Client: How does the starting design sit on its target, a response regulatory domain-containing protein from Nitrospirota?

Target: MKILVVDDEELICWSLKRTFEKHAGHSVCCVYTGNEAMQKIMENQYDIIITDLKLPDVNGNELVKKIKELGIDTPVIVISSYLSDNVLGEMMRQGIVRCINKPFQIEDILNDVEHLTPAIKA

Starting nanobody: QVQLVQSGGGLVQAGGSLRLSCAASVRLSDLFVIGWYRQAPGKQRELVADIFVTGATFYADSGKGRFTISRDNAKNTVYLQMNRLKPEDTAVYYCHAEGLYDPGEEAWGQGTQVTVSS

A model of the two together, with the target as the first chain:
């Protein structure tokens, strides 16, 4: 599976990449800004996108909106330190499939990744 | 050059608990990841649990729900609490670490036998 991780905290990206590649056999690309993420999304097909809500150049909610406006159906998981019910509800209406609070256990994200991409199971 | 010194382990009956310790020769904040692998006779070494410099953790399925990894940064020590032990948990357990700033730099502890009798 090909996964895009978007988080300005490089060590968080690297922990996900190391775990997913070493122990689950997925391919992970790490980028650290919303602009880098959009460039990668426009150049490549990913099976899932994992993004922080807070990015240095754009809000992660704005990133998700841009992805949907381009007609890209790739599932999105959001990682955040704080989510209100109002913010969560709006994100789910925009097609975000999961929101995860920090701190997290990486196996929980891996389970979500493997359950949200049924084409990999076939 | 990172050195890892393990302690704990031993013989325990099924359903029992053990705590393994791994003391590092450097600050845990200088390690990207530190954790535990195990190797049973005739099997390949397998991951048990990792803890990352960020505090994020990863548990392999074999011990999830029964094993807890934790750290004490002041003592440069990582612990594996193993509860509800089963005979299939019998293995040599190895502490493992990867350096934060040196890709490919890794260290292994000396190994600790854990034996779970039925």
């Amino acid at each position: 599976m090909k996964i895009l991780v978007v988080d300005d905290e490089e060590l968080i990206c690297w922990s996900l990449k190391r775990t997913f590649e070493k122990h689950a056999g997925h391919s992970v690309c790490c980028v650290y800004t919303g602009n880098e993420a959009m460039q990668k999304i426009m150049e490549n097909q990913y099976d899932i996108i994992i993004t922080d809500l807070k990015l240095p150049d754009v809000n992660g909610n704005e990133l998700v909106k841009k992805i949907k406006e381009l007609g890209i159906d790739t599932p999105v998981i959001v990682i955040s330190s704080y989510l209100s019910d109002n913010v969560l509800g709006e994100m789910m209406r925009q097609g975000i499939v999961r929101c995860i609070n920090k701190p997290f256990q990486i196996e929980d994200i891996l389970n979500d990744v493997e359950h949200l991409t049924p084409a990999i199971k076939a | 050059q990172v050195q890892l010194v393990q302690s704990g382990g031993g013989l325990v009956q099924a359903g029992g608990s053990l705590r393994l310790s791994c003391a590092a020769s450097v600050r845990l904040s200088d390690l990207f990841v530190i954790g535990w692998y195990r190797q049973a006779p005739g099997k390949q070494r397998e991951l048990v649990a990792d803890i990352f410099v960020t505090g994020a953790t990863f548990y392999a399925d074999s011990g999830k729900g029964r094993f807890t990894i934790s750290r004490d940064n002041a003592k440069n020590t990582v612990y594996l609490q193993m509860n509800r032990l089963k005979p299939e948990d019998t293995a040599v357990y190895y502490c493992h670490a990867e350096g934060l700033y040196d890709p490919g730099e890794e260290a292994w502890g000396q190994g600790t036998q854990v034996t779970v009798s039925s």

Consultant: Mainly through CDR2. The binder's F32, F52 and F58 lie against the target's helices, D50 and E98 form salt bridges with the target's R18, and K64 pairs with the target's E107 and D108. Numbering is sequential along each chain, not an antibody scheme. All structures and binding effects here are computed, not measured.

Client: In the first round, do F32L and A56P improve or worsen binding?

Consultant: They worsen predicted binding greatly. F32 in CDR1 covers the target's L11, W14, S15 and R18, and A56 in CDR2 touches its I106. The variant has no reliable placement. Losing the ring or constraining the loop with proline could be responsible.

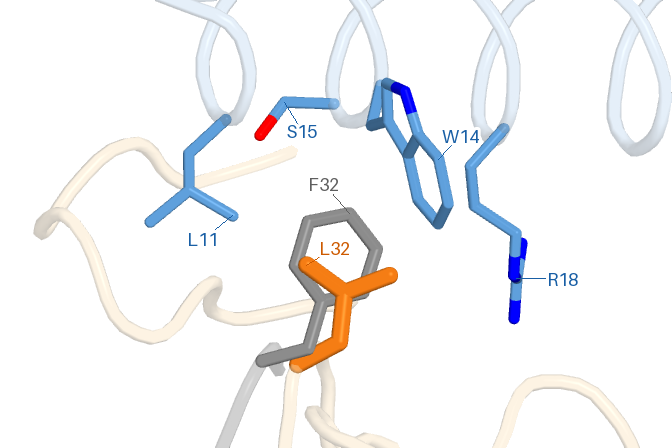
F32L beside the target's L11, W14, S15 and R18, with the old side chain gray, the new orange and target residues blue. Dashes in these pictures mark polar contacts in a single prediction; the text counts only contacts that most of the models share.

Client: Do F58A and E98D improve complementarity?

Consultant: No, predicted binding falls sharply, with no credible docking. Alanine removes the CDR2 ring spanning the target's T19, H23, I106, E107 and L110. Aspartate shortens the CDR3 acid that reaches its R18 and K22. Either could matter.

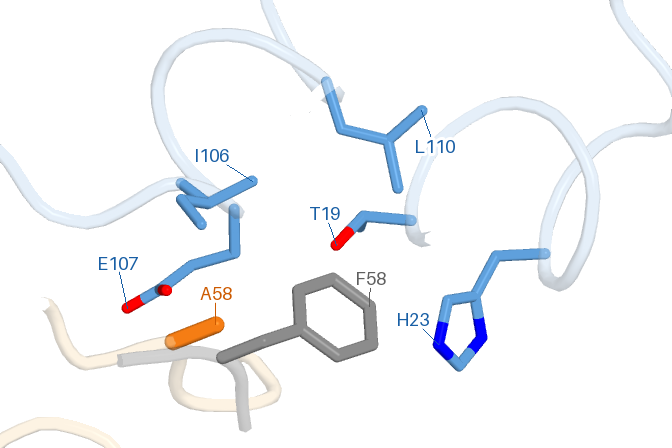
F58A with the target's T19, H23, I106, E107 and L110.

Client: Does F58I alone leave binding unchanged?

Consultant: No, modelled binding drops steeply and the pose becomes uncertain. Isoleucine is hydrophobic, but probably cannot cover that patch as a flat ring does.

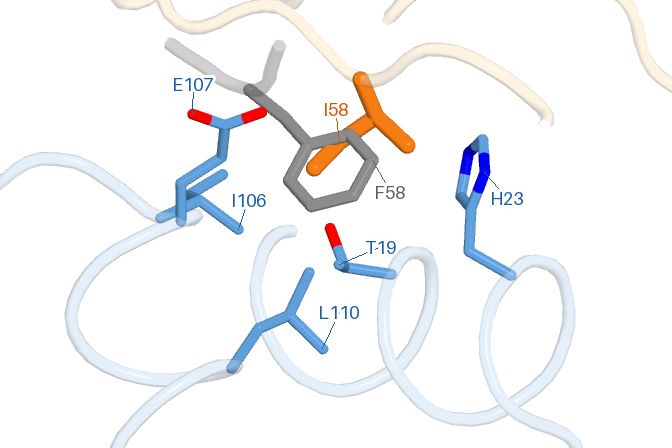
F58I near the target's T19, H23, I106, E107 and L110.

Client: Say whether T57K with L100Y hurts or helps.

Consultant: It hurts, as predicted. T57 hydrogen-bonds backbone to backbone with the target's I106, while L100 in CDR3 grazes its L11. Both grow larger, but without a dependable pose the cause is unclear.

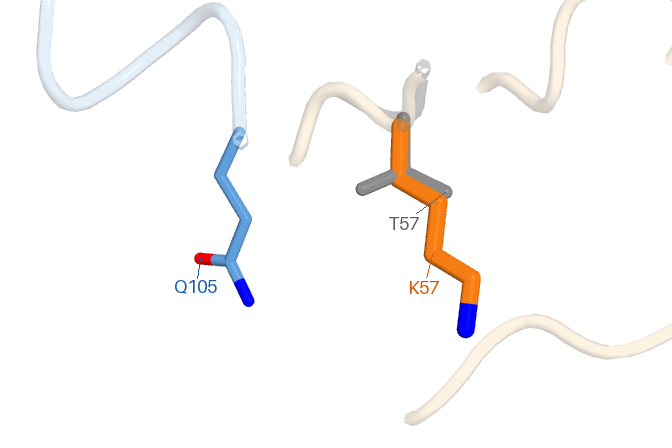
T57K beside the target's Q105.

Client: Do F58Y and Y59W improve or worsen binding?

Consultant: Neither; the prediction looks neutral. Y58 covers the same patch as phenylalanine, and W59 keeps tyrosine's contact and backbone hydrogen bond with the target's E107. Retaining aromatic rings seems tolerated, but the starting design stays.

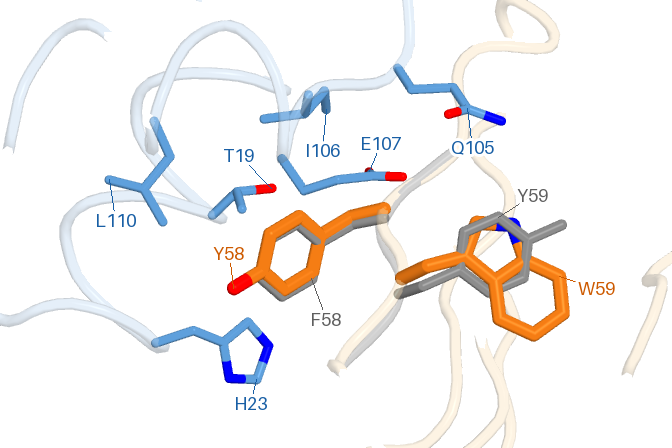
F58Y and Y59W with the target's T19, H23, I106, E107 and L110.

Client: Does H96R improve complementarity?

Consultant: No, computed binding is much worse. H96 in CDR3 just brushes the target's R18 and K22. The variant cannot be placed confidently, but arginine would plausibly repel those positive residues.

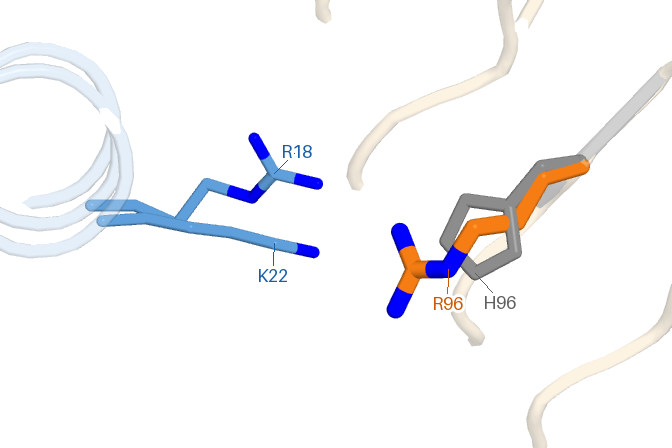
H96R, overlaid on the earlier pose, near the target's R18 and K22.

Client: Does T57S leave binding unchanged?

Consultant: Yes, predicted binding is about the same. Serine keeps the backbone bond to the target's I106, so threonine's methyl appears dispensable. The substitution is not kept.

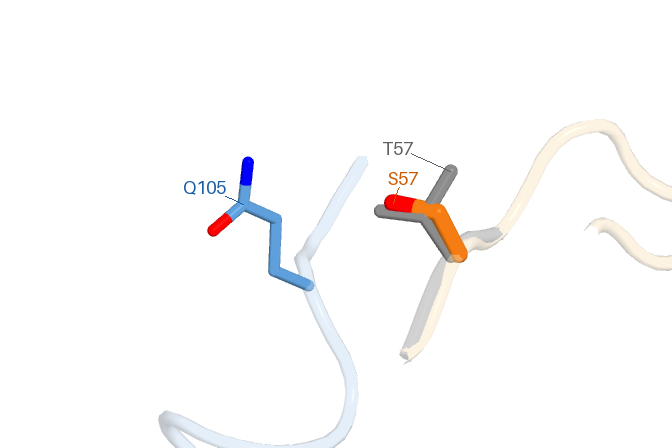
T57S next to the target's Q105.

Client: Does F58L hurt or help?

Consultant: It hurts modelled binding, though less than isoleucine. No clear pose replaces the ring's contacts, again suggesting that this patch needs an aromatic face.

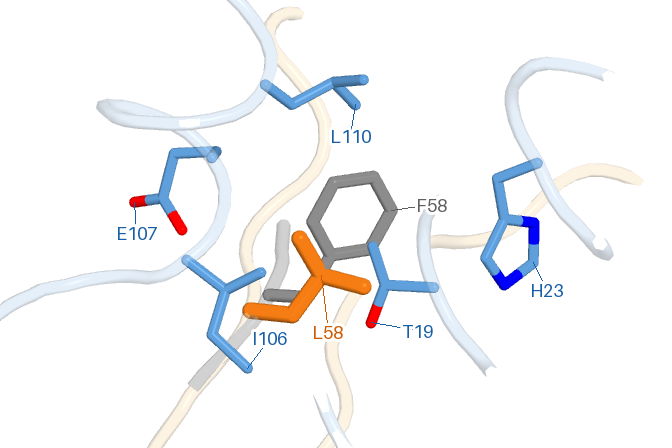
F58L among the target's T19, H23, I106, E107 and L110.

Client: Can you tell me whether Y59R improves or worsens binding?

Consultant: It improves predicted binding. This CDR2 position keeps its backbone bond to the target's E107 and now forms a salt bridge where tyrosine simply rested against it. That charge pairing probably explains the gain, although the binder's K64 loses its bridges to E107 and D108. The binder's L100 also settles against the target's L11. This becomes the best design so far.

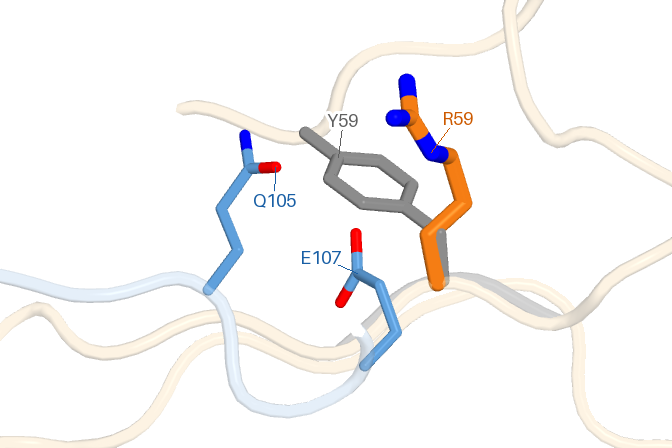
Y59R with the target's Q105 and E107.

Client: On that background, do D50G and L100R improve complementarity?

Consultant: No, expected binding is far worse, with no trustworthy pose. Glycine removes CDR2's salt bridge to the target's R18, and arginine puts a charge where leucine meets the target's hydrophobic L11. Their effects cannot be separated.

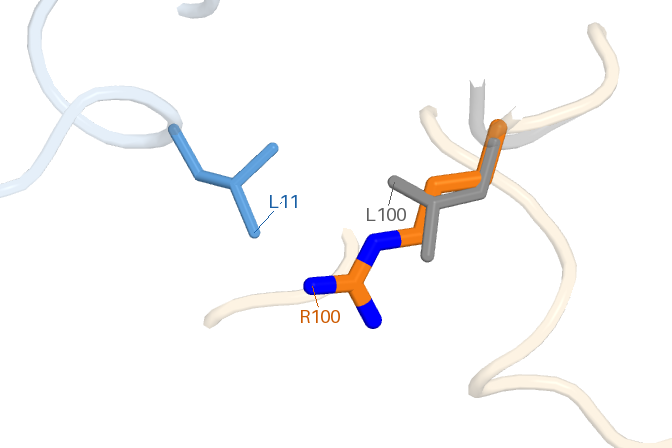
L100R, overlaid on the earlier pose, beside the target's L11.

Client: Do R59N and H96Q leave binding unchanged?

Consultant: No, predicted binding goes down. N59 hydrogen-bonds to the target's E107 but cannot form the salt bridge. Q96 skims the target's R18 and no longer reaches K22. The lost charge is a likely cause, though it is not isolated.

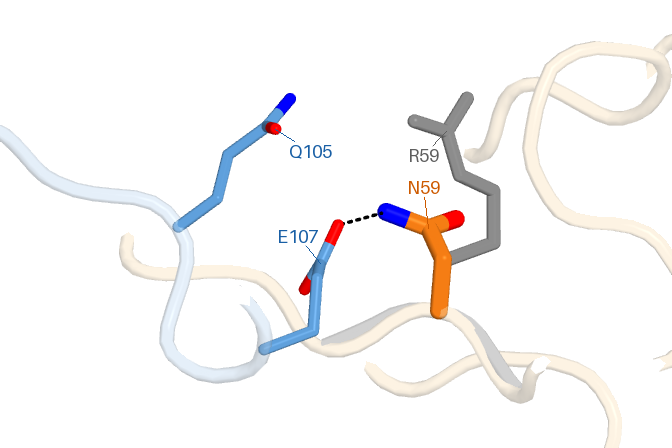
R59N with the target's Q105 and E107.

Client: Say whether T54S hurts or helps.

Consultant: It hurts in the prediction. Serine at this CDR2 position still touches the target's L11 and I12. Elsewhere, however, the binder's F32 loses the target's L11 and S15, and D50 loses its bridge to R18. Removing a methyl may shift how the binder sits.

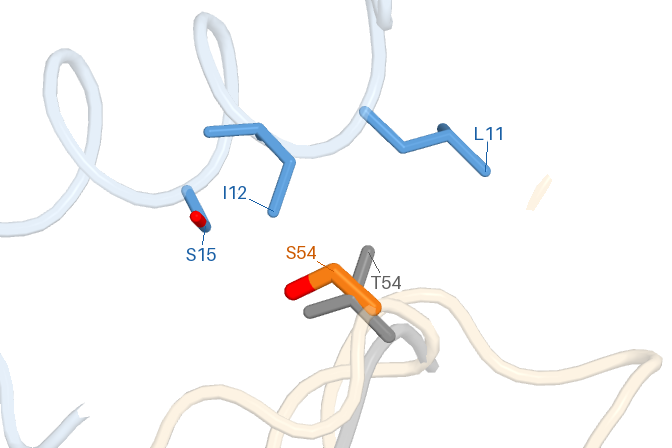
T54S near the target's L11, I12 and S15.

Client: Do F52V and E98Y improve or worsen binding?

Consultant: They worsen modelled binding severely, leaving the pose unresolved. Valine removes the CDR2 ring lying against the target's S15, R18 and I106. Tyrosine removes the charge that pairs with its R18 and K22. Either loss could be costly.

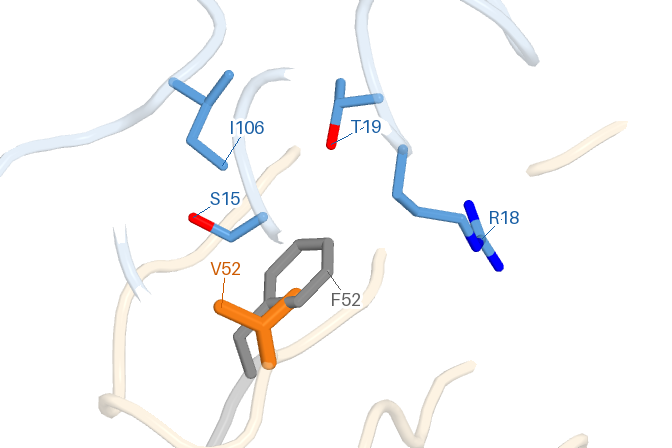
F52V, overlaid on the earlier pose, with the target's S15, R18, T19 and I106.

Client: Do F32Y and F52L improve complementarity?

Consultant: No, predicted binding is far worse, without a convincing placement. Both phenylalanines meet the target's S15 and R18. An added hydroxyl on one or the loss of the other's ring may spoil that fit.

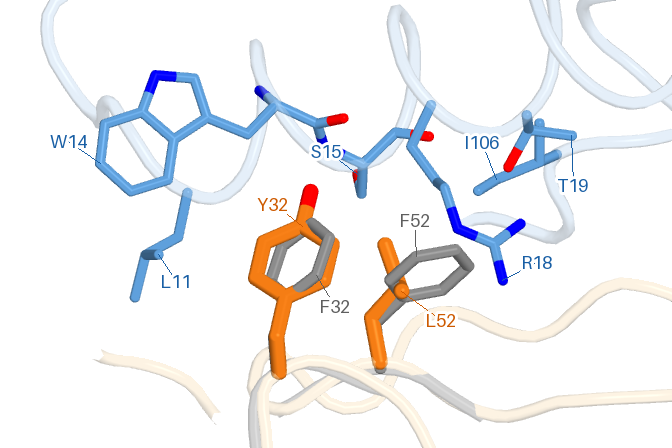
F32Y and F52L, overlaid on the earlier pose, with the target's L11, W14, S15, R18 and I106.

Client: Do T54N and A56Y leave binding unchanged?

Consultant: No, computed binding goes up. A56 touches the target's F104 and I106, and tyrosine extends that reach to I12 and P103. N54 keeps the target's L11 but gives up I12, and the binder's L100 leaves L11. Wider hydrophobic coverage is a plausible reason, though neither substitution is tested alone. Both join R59 in the best design so far.

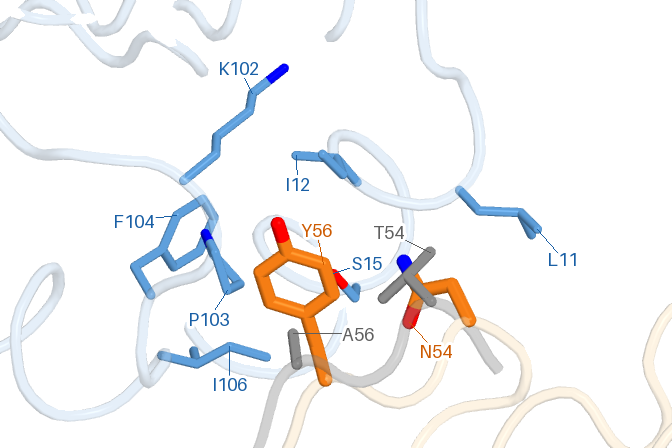
T54N and A56Y with the target's L11, I12, P103, F104 and I106.

Client: Does N54L then hurt or help?

Consultant: It hurts predicted binding. Leucine touches the target's L11 just as asparagine does, and the binder's framework Y37 even gains a hydrogen bond to the target's K22. The contacts do not explain the decline.

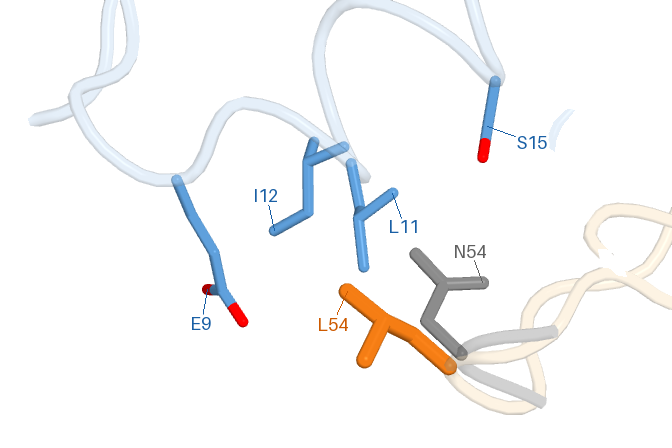
N54L near the target's E9, L11, I12 and S15.

Client: Do V33P and Y56S improve or worsen binding?

Consultant: They worsen it greatly in the model, and no firm pose emerges. V33 has only a glancing contact with the target's R18, but proline could distort CDR1. Serine removes the ring covering the target's I12, P103, F104 and I106.

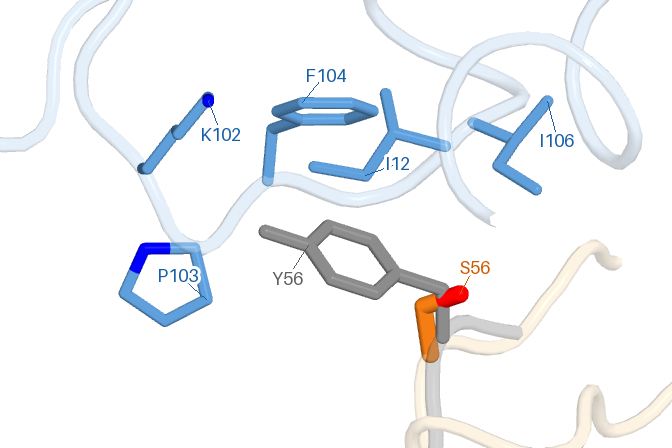
Y56S, overlaid on the earlier pose, with the target's I12, P103, F104 and I106.

Client: Does N54V improve complementarity?

Consultant: No, predicted binding falls a long way, although valine still touches the target's L11. As with leucine, the contacts give no reason. The loop may prefer a polar residue here, though serine shows that polarity is not enough.

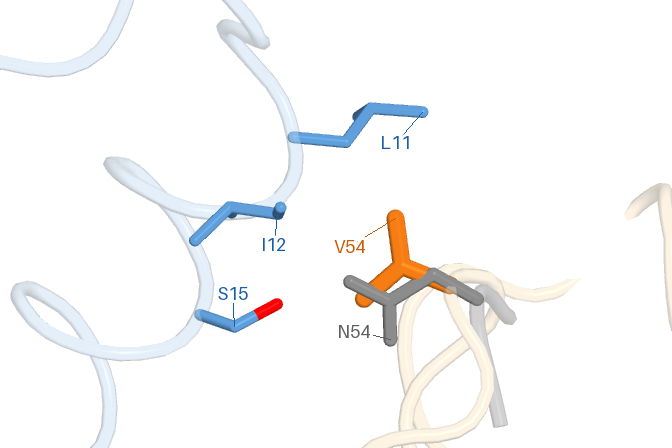
N54V beside the target's L11, I12 and S15.

Client: Do N54L and Y56S together leave binding unchanged?

Consultant: No, expected binding goes down. L54 touches the target's L11 and now I12, while S56 keeps F104 and I106 but loses I12 and P103. The binder's T57 gains a backbone bond to the target's F104, and L100 returns to L11. N54L is already unfavorable alone, so the cost of losing tyrosine remains unclear.

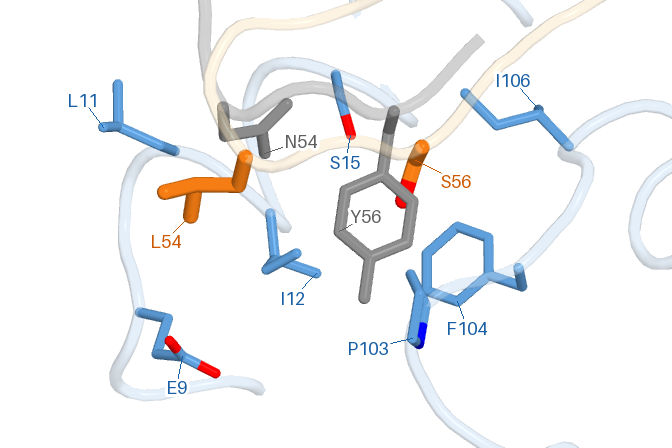
N54L and Y56S with the target's L11, I12, P103, F104 and I106.

Client: Which design is best overall?

Consultant: The one carrying T54N, A56Y and Y59R, all in CDR2. It is predicted to bind far better than the start, with moderate confidence in its interface.

Final nanobody: QVQLVQSGGGLVQAGGSLRLSCAASVRLSDLFVIGWYRQAPGKQRELVADIFVNGYTFRADSGKGRFTISRDNAKNTVYLQMNRLKPEDTAVYYCHAEGLYDPGEEAWGQGTQVTVSS

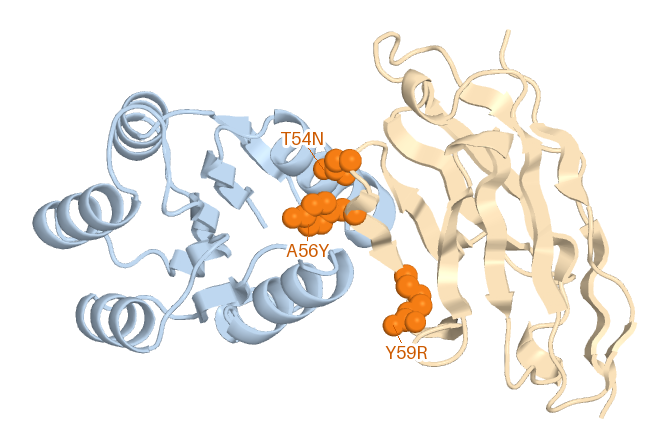
The whole final complex, target pale blue and binder pale orange, with side chains that differ from the start as orange spheres.

Client: What does this target want from a binder?

Consultant: The predictions favor aromatic rings on its helices and opposite charges facing its charged residues. The clearest evidence is for a ring at binder position 58, over the target's T19, I106 and L110, and arginine at 59, facing E107. They also favor keeping F32 and F52 near the target's S15, D50 and E98 opposite its R18 and K22, and Y56 against its P103 and F104, though those positions change only in paired substitutions. Asparagine suits 54 alongside Y56, and threonine or serine at 57 preserves the backbone bond to the target's I106.

They argue against aliphatic residues at 58, serine, leucine or valine at 54, and arginine at 96 near the target's positive patch. Proline at 33 or 56 is also suspect, though neither is tested alone.